Side-chain substitutions in a minibinder for a PemK/MazF family toxin

The target was a type II toxin-antitoxin system toxin of the PemK/MazF family from Coriobacteriia, or possibly one domain of it: MTSSTPRLEQWEVWIAYVRFADNPNKGKARPVLVYNEDGDAYLCFKITSKIGDTPFKSIVLDDWKSLGLAKRSRLQLEPQYKIAKSEFGTRIGKASSELASRIEAEFRKLNGSTPS

The starting design was a 93-residue minibinder: PSDVIFTVYVIDDDGEKQKKSVTVDVNELTEDKLMFWLMVVVAMGGGPDANGNLTIEVTRGDKIFTLTAPAEKIDEALEKLDLSEILKLMKSN

Here is the predicted structure of the unmutated complex.
């Protein structure tokens, strides 16, 4: 399927098939940010061009052109999407180390750094 | 030639016409994979041209299939495609 770009690295931006949570037999191709490998799949963040008020669980991607995106977008920090390797289409970019550090910091606040 | 090229034509944020494409081996192409790659190139385009349209091409050598549709109807347009006829065209010699 992806004969020209078979390997994925953390912080790469890919177009991938993202299945709907309420109907996983269907989905839509959209940009995602690769976070971690998980078995035969990757855990990814979804990228959306819908810019709304108070997306308290997202990061606005001001450098969207450098990420290969066609328009201003935001990175959703939750939920993560587990995407099979065969469902990745093409790489369109990669996050800078500065953006990666920001994403890592914000994601960890959401998932394990909260005092109980 | 064995290469099937999926192309989307868009206008970027700066107003310049852009062409984005992916290449797939015809021997690996099925109806499901044809729909998958069509969806991928639609997503690569990111949005419509100045007239609100997306234009997609699938080519193999001199064989060409083209679809132009309003961006808000592109998913509906893809669902209406006769995938078997497009695949037959791309696999013909």
């Amino acid at each position: 399927m992806t004969s020209s770009t078979p390997r994925l690295e953390q912080w790469e931006v890919w177009i991938a098939y993202v299945r709907f949570a309420d109907n996983p037999n269907k989905g839509k191709a959209r940009p995602v940010l690769v976070y971690n490998e998980d078995g035969d799949a990757y855990l990814c963040f979804k990228i959306t061009s819908k810019i709304g008020d108070t997306p308290f669980k997202s990061i606005v991607l001001d450098d969207w052109k450098s990420l290969g995106l066609a328009k201003r977008s935001r990175l959703q920090l939750e939920p993560q999407y587990k995407i099979a390797k065969s469902e990745f289409g093409t790489r369109i970019g990669k996050a800078s180390s500065e953006l990666a550090s920001r994403i890592e910091a914000e994601f960890r606040k959401l998932n394990g750094s909260t005092p109980s | 030639p064995s290469d099937v090229i999926f192309t989307v034509y868009v206008i970027d944020d700066d107003g310049e016409k852009q062409k984005k494409s992916v290449t797939v081996d015809v021997n690996e192409l099925t109806e499901d994979k044809l729909m998958f790659w069509l969806m991928v190139v639609v997503a690569m385009g990111g949005g419509p041209d100045a007239n609100g349209n997306l234009t997609i091409e699938v080519t193999r050598g001199d064989k060409i299939f083209t679809l132009t549709a309003p961006a808000e109807k592109i998913d509906e347009a893809l669902e209406k495609l006769d995938l078997s006829e497009i695949l037959k065209l791309m696999k013909s010699n």

The site had two parts. The binder's first helix, through Phe36, Trp37, Met39, Val40, Ala43 and Met44, covered target Ile15, Tyr17, Ala29, Glu87, Gly89 and Thr90, with binder Val22 also meeting Thr90. In a binder loop, Asp13 lay against target Trp64 and Asp14 formed a salt bridge with target Lys65. All structures and binding effects here were computed, not measured, and may be mistaken. Each round substituted binder residues in the best design so far, called the parent.

The first round changed aspartate 14 to tyrosine and phenylalanine 36 to leucine, which was predicted to be very harmful. Tyr14 lost the salt bridge to target Lys65. Leu36 only grazed the target, where the larger ring had rested on its Glu87 and Gly89. The binder shifted, and its Asp13 left target Trp64 for Lys65. Neither substitution could be blamed alone, and the parent was kept.

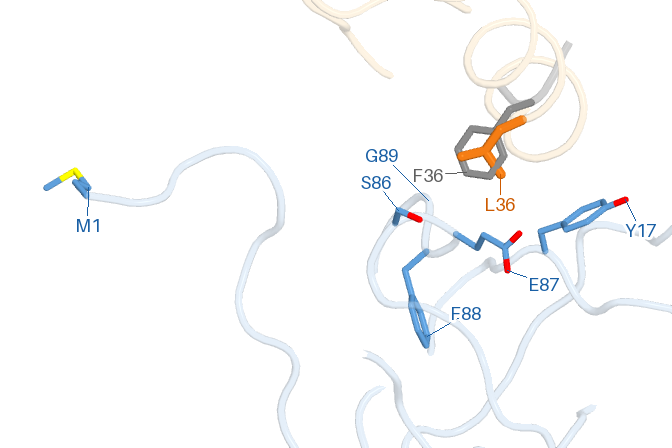
Phenylalanine 36 to leucine near target Tyr17, Glu87 and Gly89, with the old side chain gray, the new one orange and target residues blue. In every panel, a dashed line is a polar contact in that particular model; some don't hold up in repeat predictions, and the text doesn't count them.

Round two combined glutamine 18 to valine, lysine 19 to glutamate, tryptophan 37 to tyrosine and threonine 59 to serine, and was predicted to boost binding. Tyr37 lay on target Gly89 as tryptophan had, and the other three strand positions made no lasting contact. The gains came elsewhere, as binder Asp12 engaged target Trp64 and Lys65, and binder Asp13 gained a backbone hydrogen bond to target Arg72. The effect seemed indirect, and all four substitutions were carried forward.

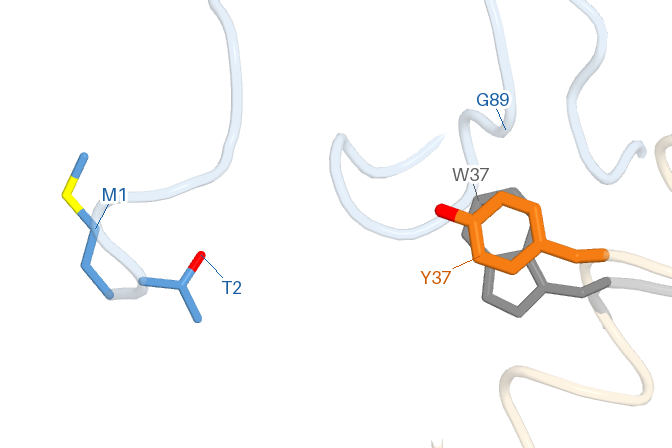
Tryptophan 37 to tyrosine, with target Met1, Thr2 and Gly89.

Methionine 39 to glutamine, in round three, was predicted to be harmless. The polar side chain gave up methionine's contact with target Tyr17 and merely brushed Ala29, while binder Phe36 lost touch with target Glu87. These contacts apparently contributed little, but with nothing gained the parent stayed.

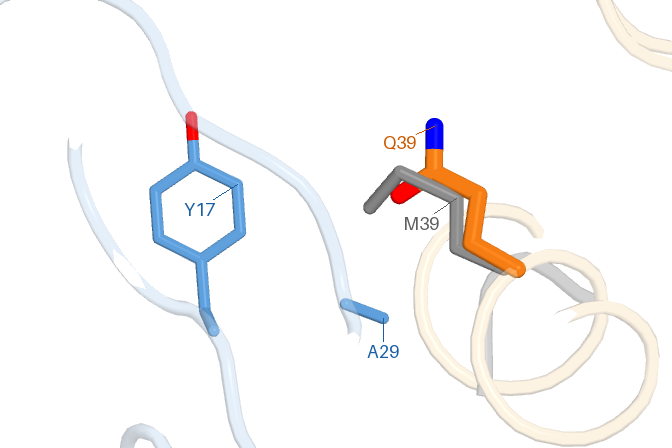
Methionine 39 to glutamine, with target Tyr17 and Ala29.

In round four, valine 22 to asparagine with phenylalanine 36 to aspartate was predicted to diminish binding severely. The binder could no longer be placed reliably. In the parent, Val22 had met target Thr90 and Phe36 had spanned target Glu87, Phe88 and Gly89. Both nonpolar contacts may have suffered, and a carboxylate near Glu87 could have been repelled. The pair was dropped.

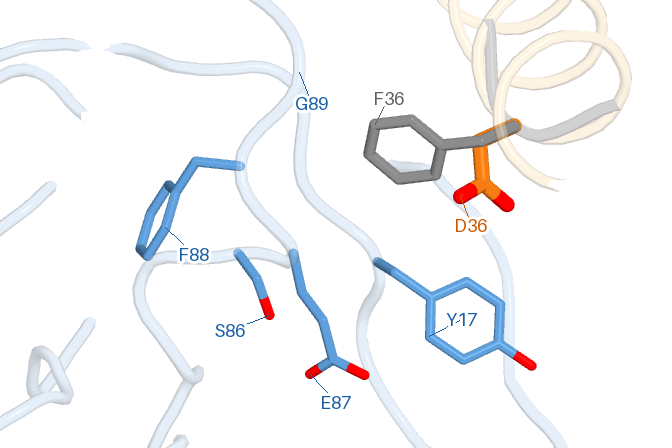
Phenylalanine 36 to aspartate, laid onto the parent's pose, with target Tyr17 and Ser86 to Gly89.

Round five tested valine 40 to alanine, predicted to be highly harmful. Valine had reached both Ile15 and Gly89 of the target, whereas alanine reached only Ile15. Binder Phe36 moved from target Glu87 and Phe88 toward Ile15, Ala16 and Tyr17, and binder Met44 lost Ile15. Removing two methyl groups probably left a gap that unsettled the helix on the target, so valine was retained.

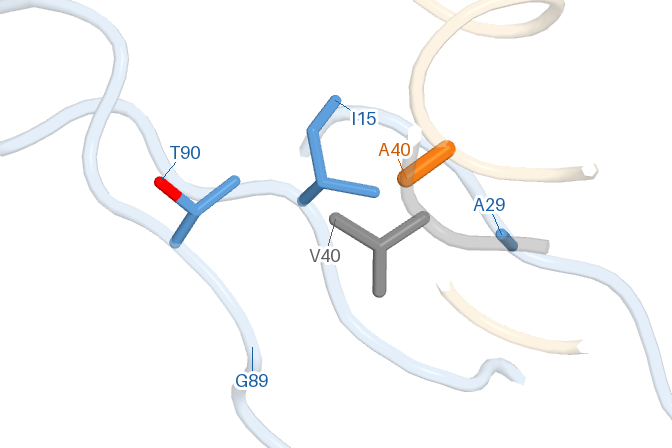
Valine 40 to alanine, with target Ile15, Ala29, Gly89 and Thr90.

Aspartate 13 to serine and glutamate 16 to lysine, in round six, were predicted to diminish binding sharply. No dependable bound arrangement emerged. The parent's Asp13 had nestled among target Trp64, Lys71 and Arg72, hydrogen bonding to the backbone of Ala70 and Arg72, while its Glu16 paired with target Lys65. Removing acids and adding a base plausibly clashed with this positive patch. Neither change was kept.

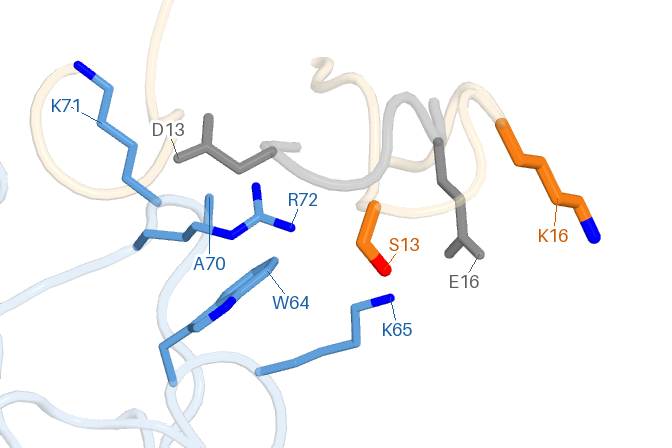
Aspartate 13 to serine and glutamate 16 to lysine, laid onto the parent's pose, with target Trp64, Lys65 and Ala70 to Arg72.

Round seven changed asparagine 53 to aspartate and was predicted to be helpful. Neither residue at this strand position held a target contact. However, binder Asp13 gained a salt bridge to target Lys71 while losing a backbone hydrogen bond to Arg72, and binder Asp49 formed hydrogen bonds with target Ser49 and Lys71. The added negative charge may have suited the basic surface from a distance. This design became the parent.

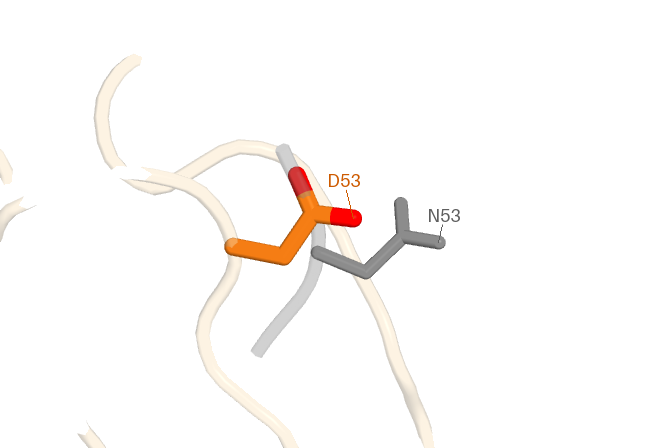
Asparagine 53 to aspartate, with no target residue near enough to be drawn.

For tyrosine 37 to histidine, in round eight, the predicted effect on binding was neutral. The smaller ring no longer rested on target Gly89, suggesting that this contact was dispensable. Tyrosine stayed in place.

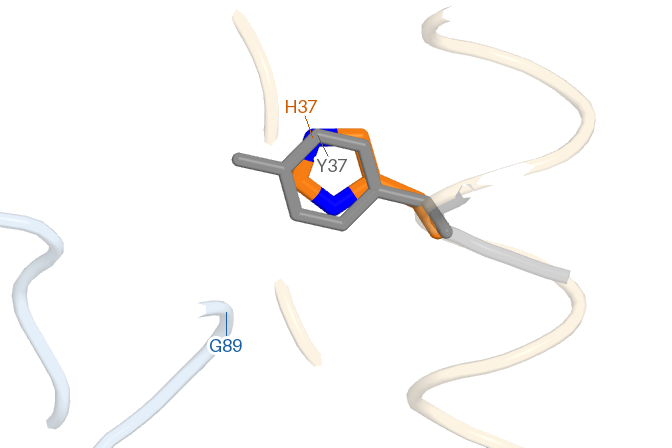
Tyrosine 37 to histidine, with target Gly89.

Round nine brought aspartate 13 to glutamate, valine 22 to alanine, tyrosine 37 to serine and asparagine 51 to leucine, a set predicted to be very harmful. Glu13 kept target Trp64 and a hydrogen bond to the Arg72 backbone, but lost the Lys71 salt bridge and the backbone pairing with Ala70. Ala22 fell short of target Thr90, Ser37 left Gly89, and Leu51 skimmed Lys71 as asparagine had. The longer acid may have fitted poorly, though the losses could not be separated. The set was discarded.

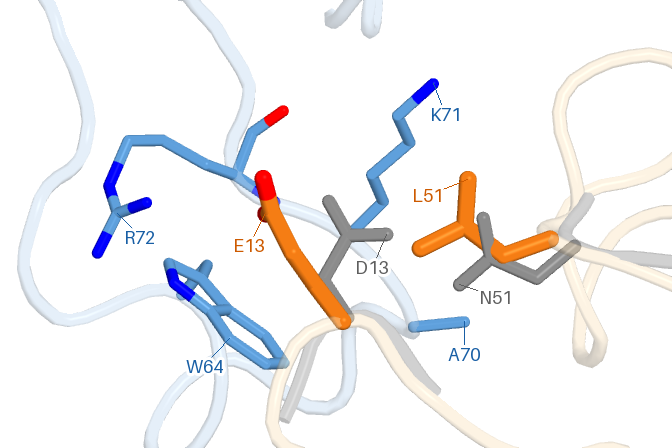
Aspartate 13 to glutamate and asparagine 51 to leucine, with target Trp64 and Ala70 to Arg72.

In round ten, aspartate 14 to tyrosine, valine 22 to isoleucine, phenylalanine 36 to leucine and tyrosine 37 to phenylalanine were predicted to diminish binding greatly. Ile22 and Phe37 preserved the contacts with target Thr90 and Gly89. Leu36 kept target Glu87 but lost Phe88 and Gly89, and Tyr14 gave up Trp64 and the salt bridges to Lys65 and Arg72. Binder Asp12 and Asp13 also lost contacts. Suspicion fell on the pair shared with round one, and the parent stood.

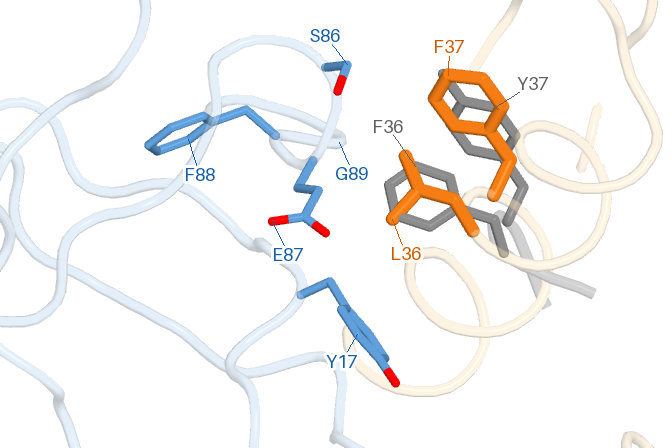
Phenylalanine 36 to leucine and tyrosine 37 to phenylalanine, with target Tyr17 and Ser86 to Gly89.

Round eleven paired aspartate 13 to glutamate with aspartate 14 to glutamate, and was predicted to be strongly harmful. Glu13 stayed on target Trp64 but exchanged its contacts with Ala70, Lys71 and Arg72 for a salt bridge to Lys65. Glu14 disengaged, and binder Asp12, Lys20 and Met44 lost contacts too. Since charge was unchanged, side-chain length probably mattered in this loop. Both aspartates were kept.

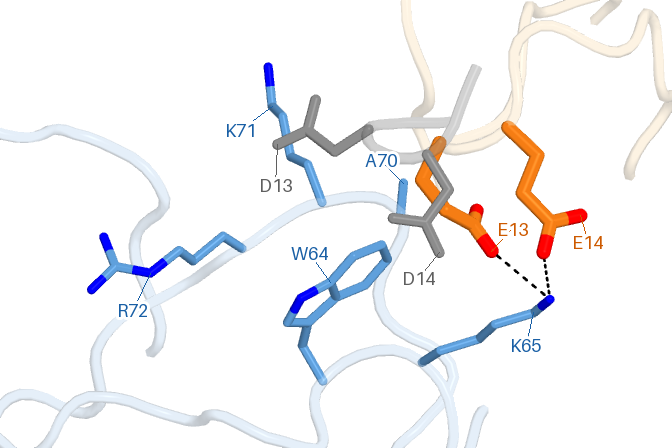
Aspartates 13 and 14 to glutamate, with target Trp64, Lys65 and Ala70 to Arg72.

Valine 10 to phenylalanine and aspartate 49 to glutamine, in round twelve, were predicted to boost binding. Phe10 reached from the binder's first strand to target Ala70, which valine had not contacted. Gln49 lost the hydrogen bond to target Ser49, but kept the backbone hydrogen bond to Lys71 and now lay against that residue. Binder Asp14 loosened its contact with target Lys65. Either larger side chain may have helped by covering more of the target loop, and both entered the parent.

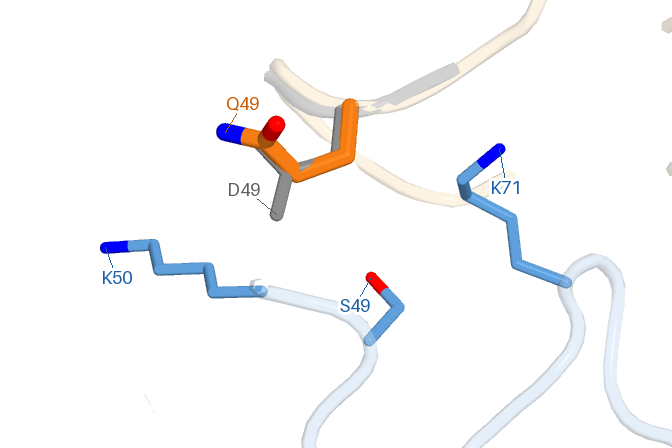
Aspartate 49 to glutamine, with target Ser49, Lys50 and Lys71.

Round thirteen tried phenylalanine 10 to tyrosine with aspartate 14 to isoleucine, predicted to be harmless. Tyr10 still met target Ala70. Ile14 forfeited the salt bridges to target Lys65 and Arg72 but lay against Trp64 and Lys65. Nonpolar contact could apparently stand in for charge here, so a missing salt bridge alone was unlikely to explain the earlier results with Tyr14. The parent was unchanged.

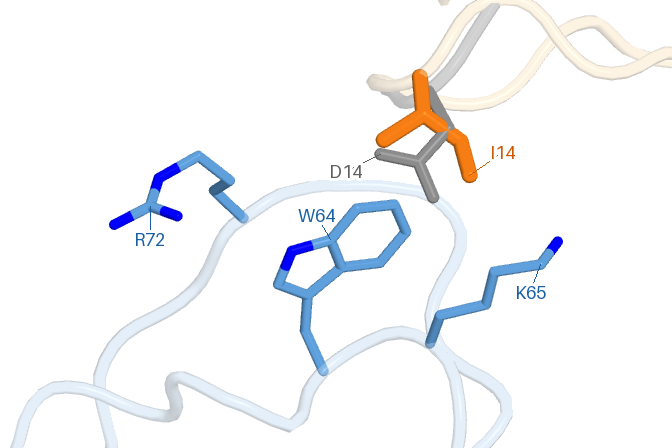
Aspartate 14 to isoleucine, with target Trp64, Lys65 and Arg72.

Glutamine 49 to glutamate, in round fourteen, was predicted to leave binding about the same. Glu49 kept the contacts with target Lys71 and added a hydrogen bond to Ser49 and a salt bridge to Lys50. The cost of stripping water from charged groups may have offset these gains. Glutamine remained.

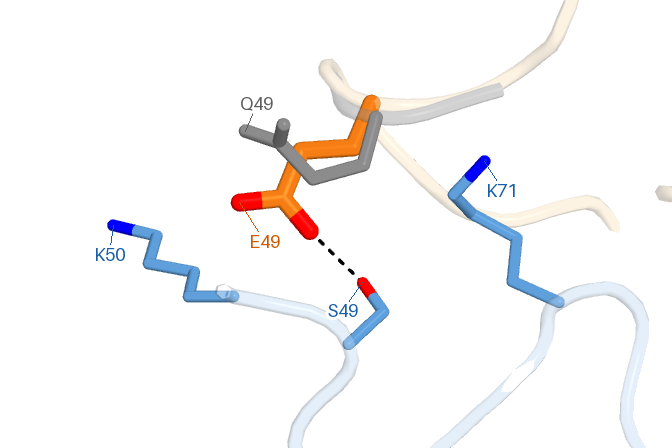
Glutamine 49 to glutamate, with target Ser49, Lys50 and Lys71.

Round fifteen combined glutamate 16 to glutamine, aspartate 25 to isoleucine, tyrosine 37 to threonine and methionine 39 to aspartate, and was predicted to be severely harmful. The binder's position became too uncertain to read contacts. In the parent, Glu16 had paired with target Lys65, Tyr37 had met Gly89 and Met39 had met Tyr17, while Asp25 had no stable partner. Losing the salt bridge or putting a charge on the helix face may have been responsible. None was adopted.

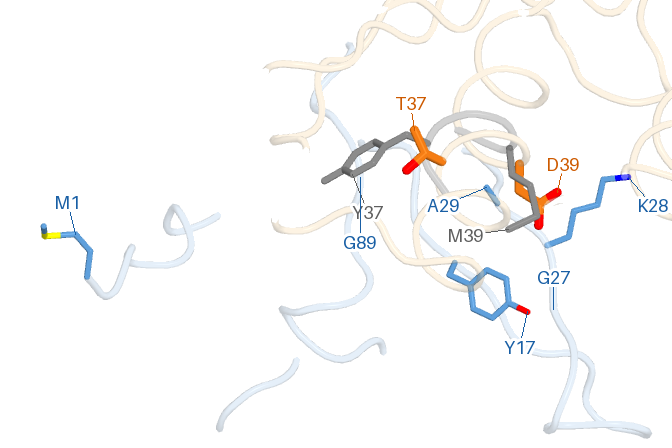
Methionine 39 to aspartate and tyrosine 37 to threonine, with target Tyr17, Lys28, Ala29 and Gly89 among those drawn.

In round sixteen, threonine 23 to asparagine was predicted to be harmless. Threonine had made no lasting contact and asparagine only brushed target Thr2, as might be expected on the fringe of the site. The parent was retained.

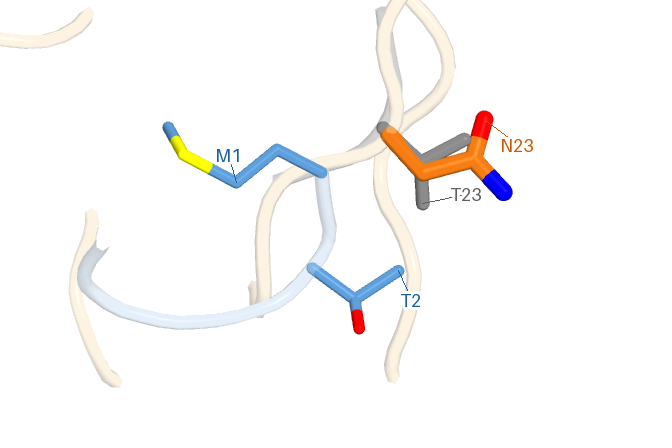
Threonine 23 to asparagine, with target Met1 and Thr2.

The best design came from round twelve and carried Phe10, Val18, Glu19, Tyr37, Gln49, Asp53 and Ser59. Its interface was modelled with confidence, and it was predicted to bind far better than the starting design: PSDVIFTVYFIDDDGEKVEKSVTVDVNELTEDKLMFYLMVVVAMGGGPQANGDLTIEVSRGDKIFTLTAPAEKIDEALEKLDLSEILKLMKSN

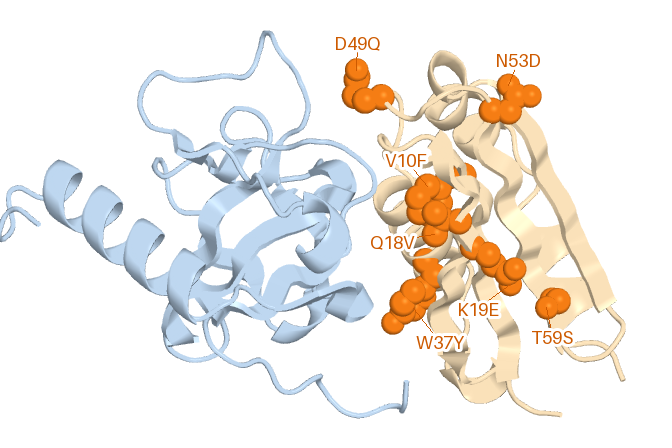
The final complex, with the target pale blue, the binder pale orange and side chains that differ from the start as orange spheres.

The predictions favored a binder with a nonpolar helix face over target Ile15, Tyr17 and Glu87 to Ile92. The clearest requirement was enough bulk at binder position 40, where valine served and alanine did not. Phenylalanine at 36 and valine at 22 were also preferred, although they were replaced only alongside other substitutions. Binder Ala43 and Met44 completed this face but were never varied, while position 37 tolerated histidine and 39 glutamine.

Against target Trp64, Lys65 and Ala70 to Arg72, the predictions favored an acidic segment of binder Asp12, Asp13 and Glu16, with aspartate or isoleucine at 14. They also favored an aromatic ring at 10 together with glutamine or glutamate at 49, and aspartate at 53 outside the contact surface. They disfavored shrinking Val40 and, on the weaker evidence of combined substitutions, replacing Asp13 even with glutamate, placing tyrosine or glutamate at 14, removing the acid at 16, or putting leucine at 36 or aspartate at 36 or 39.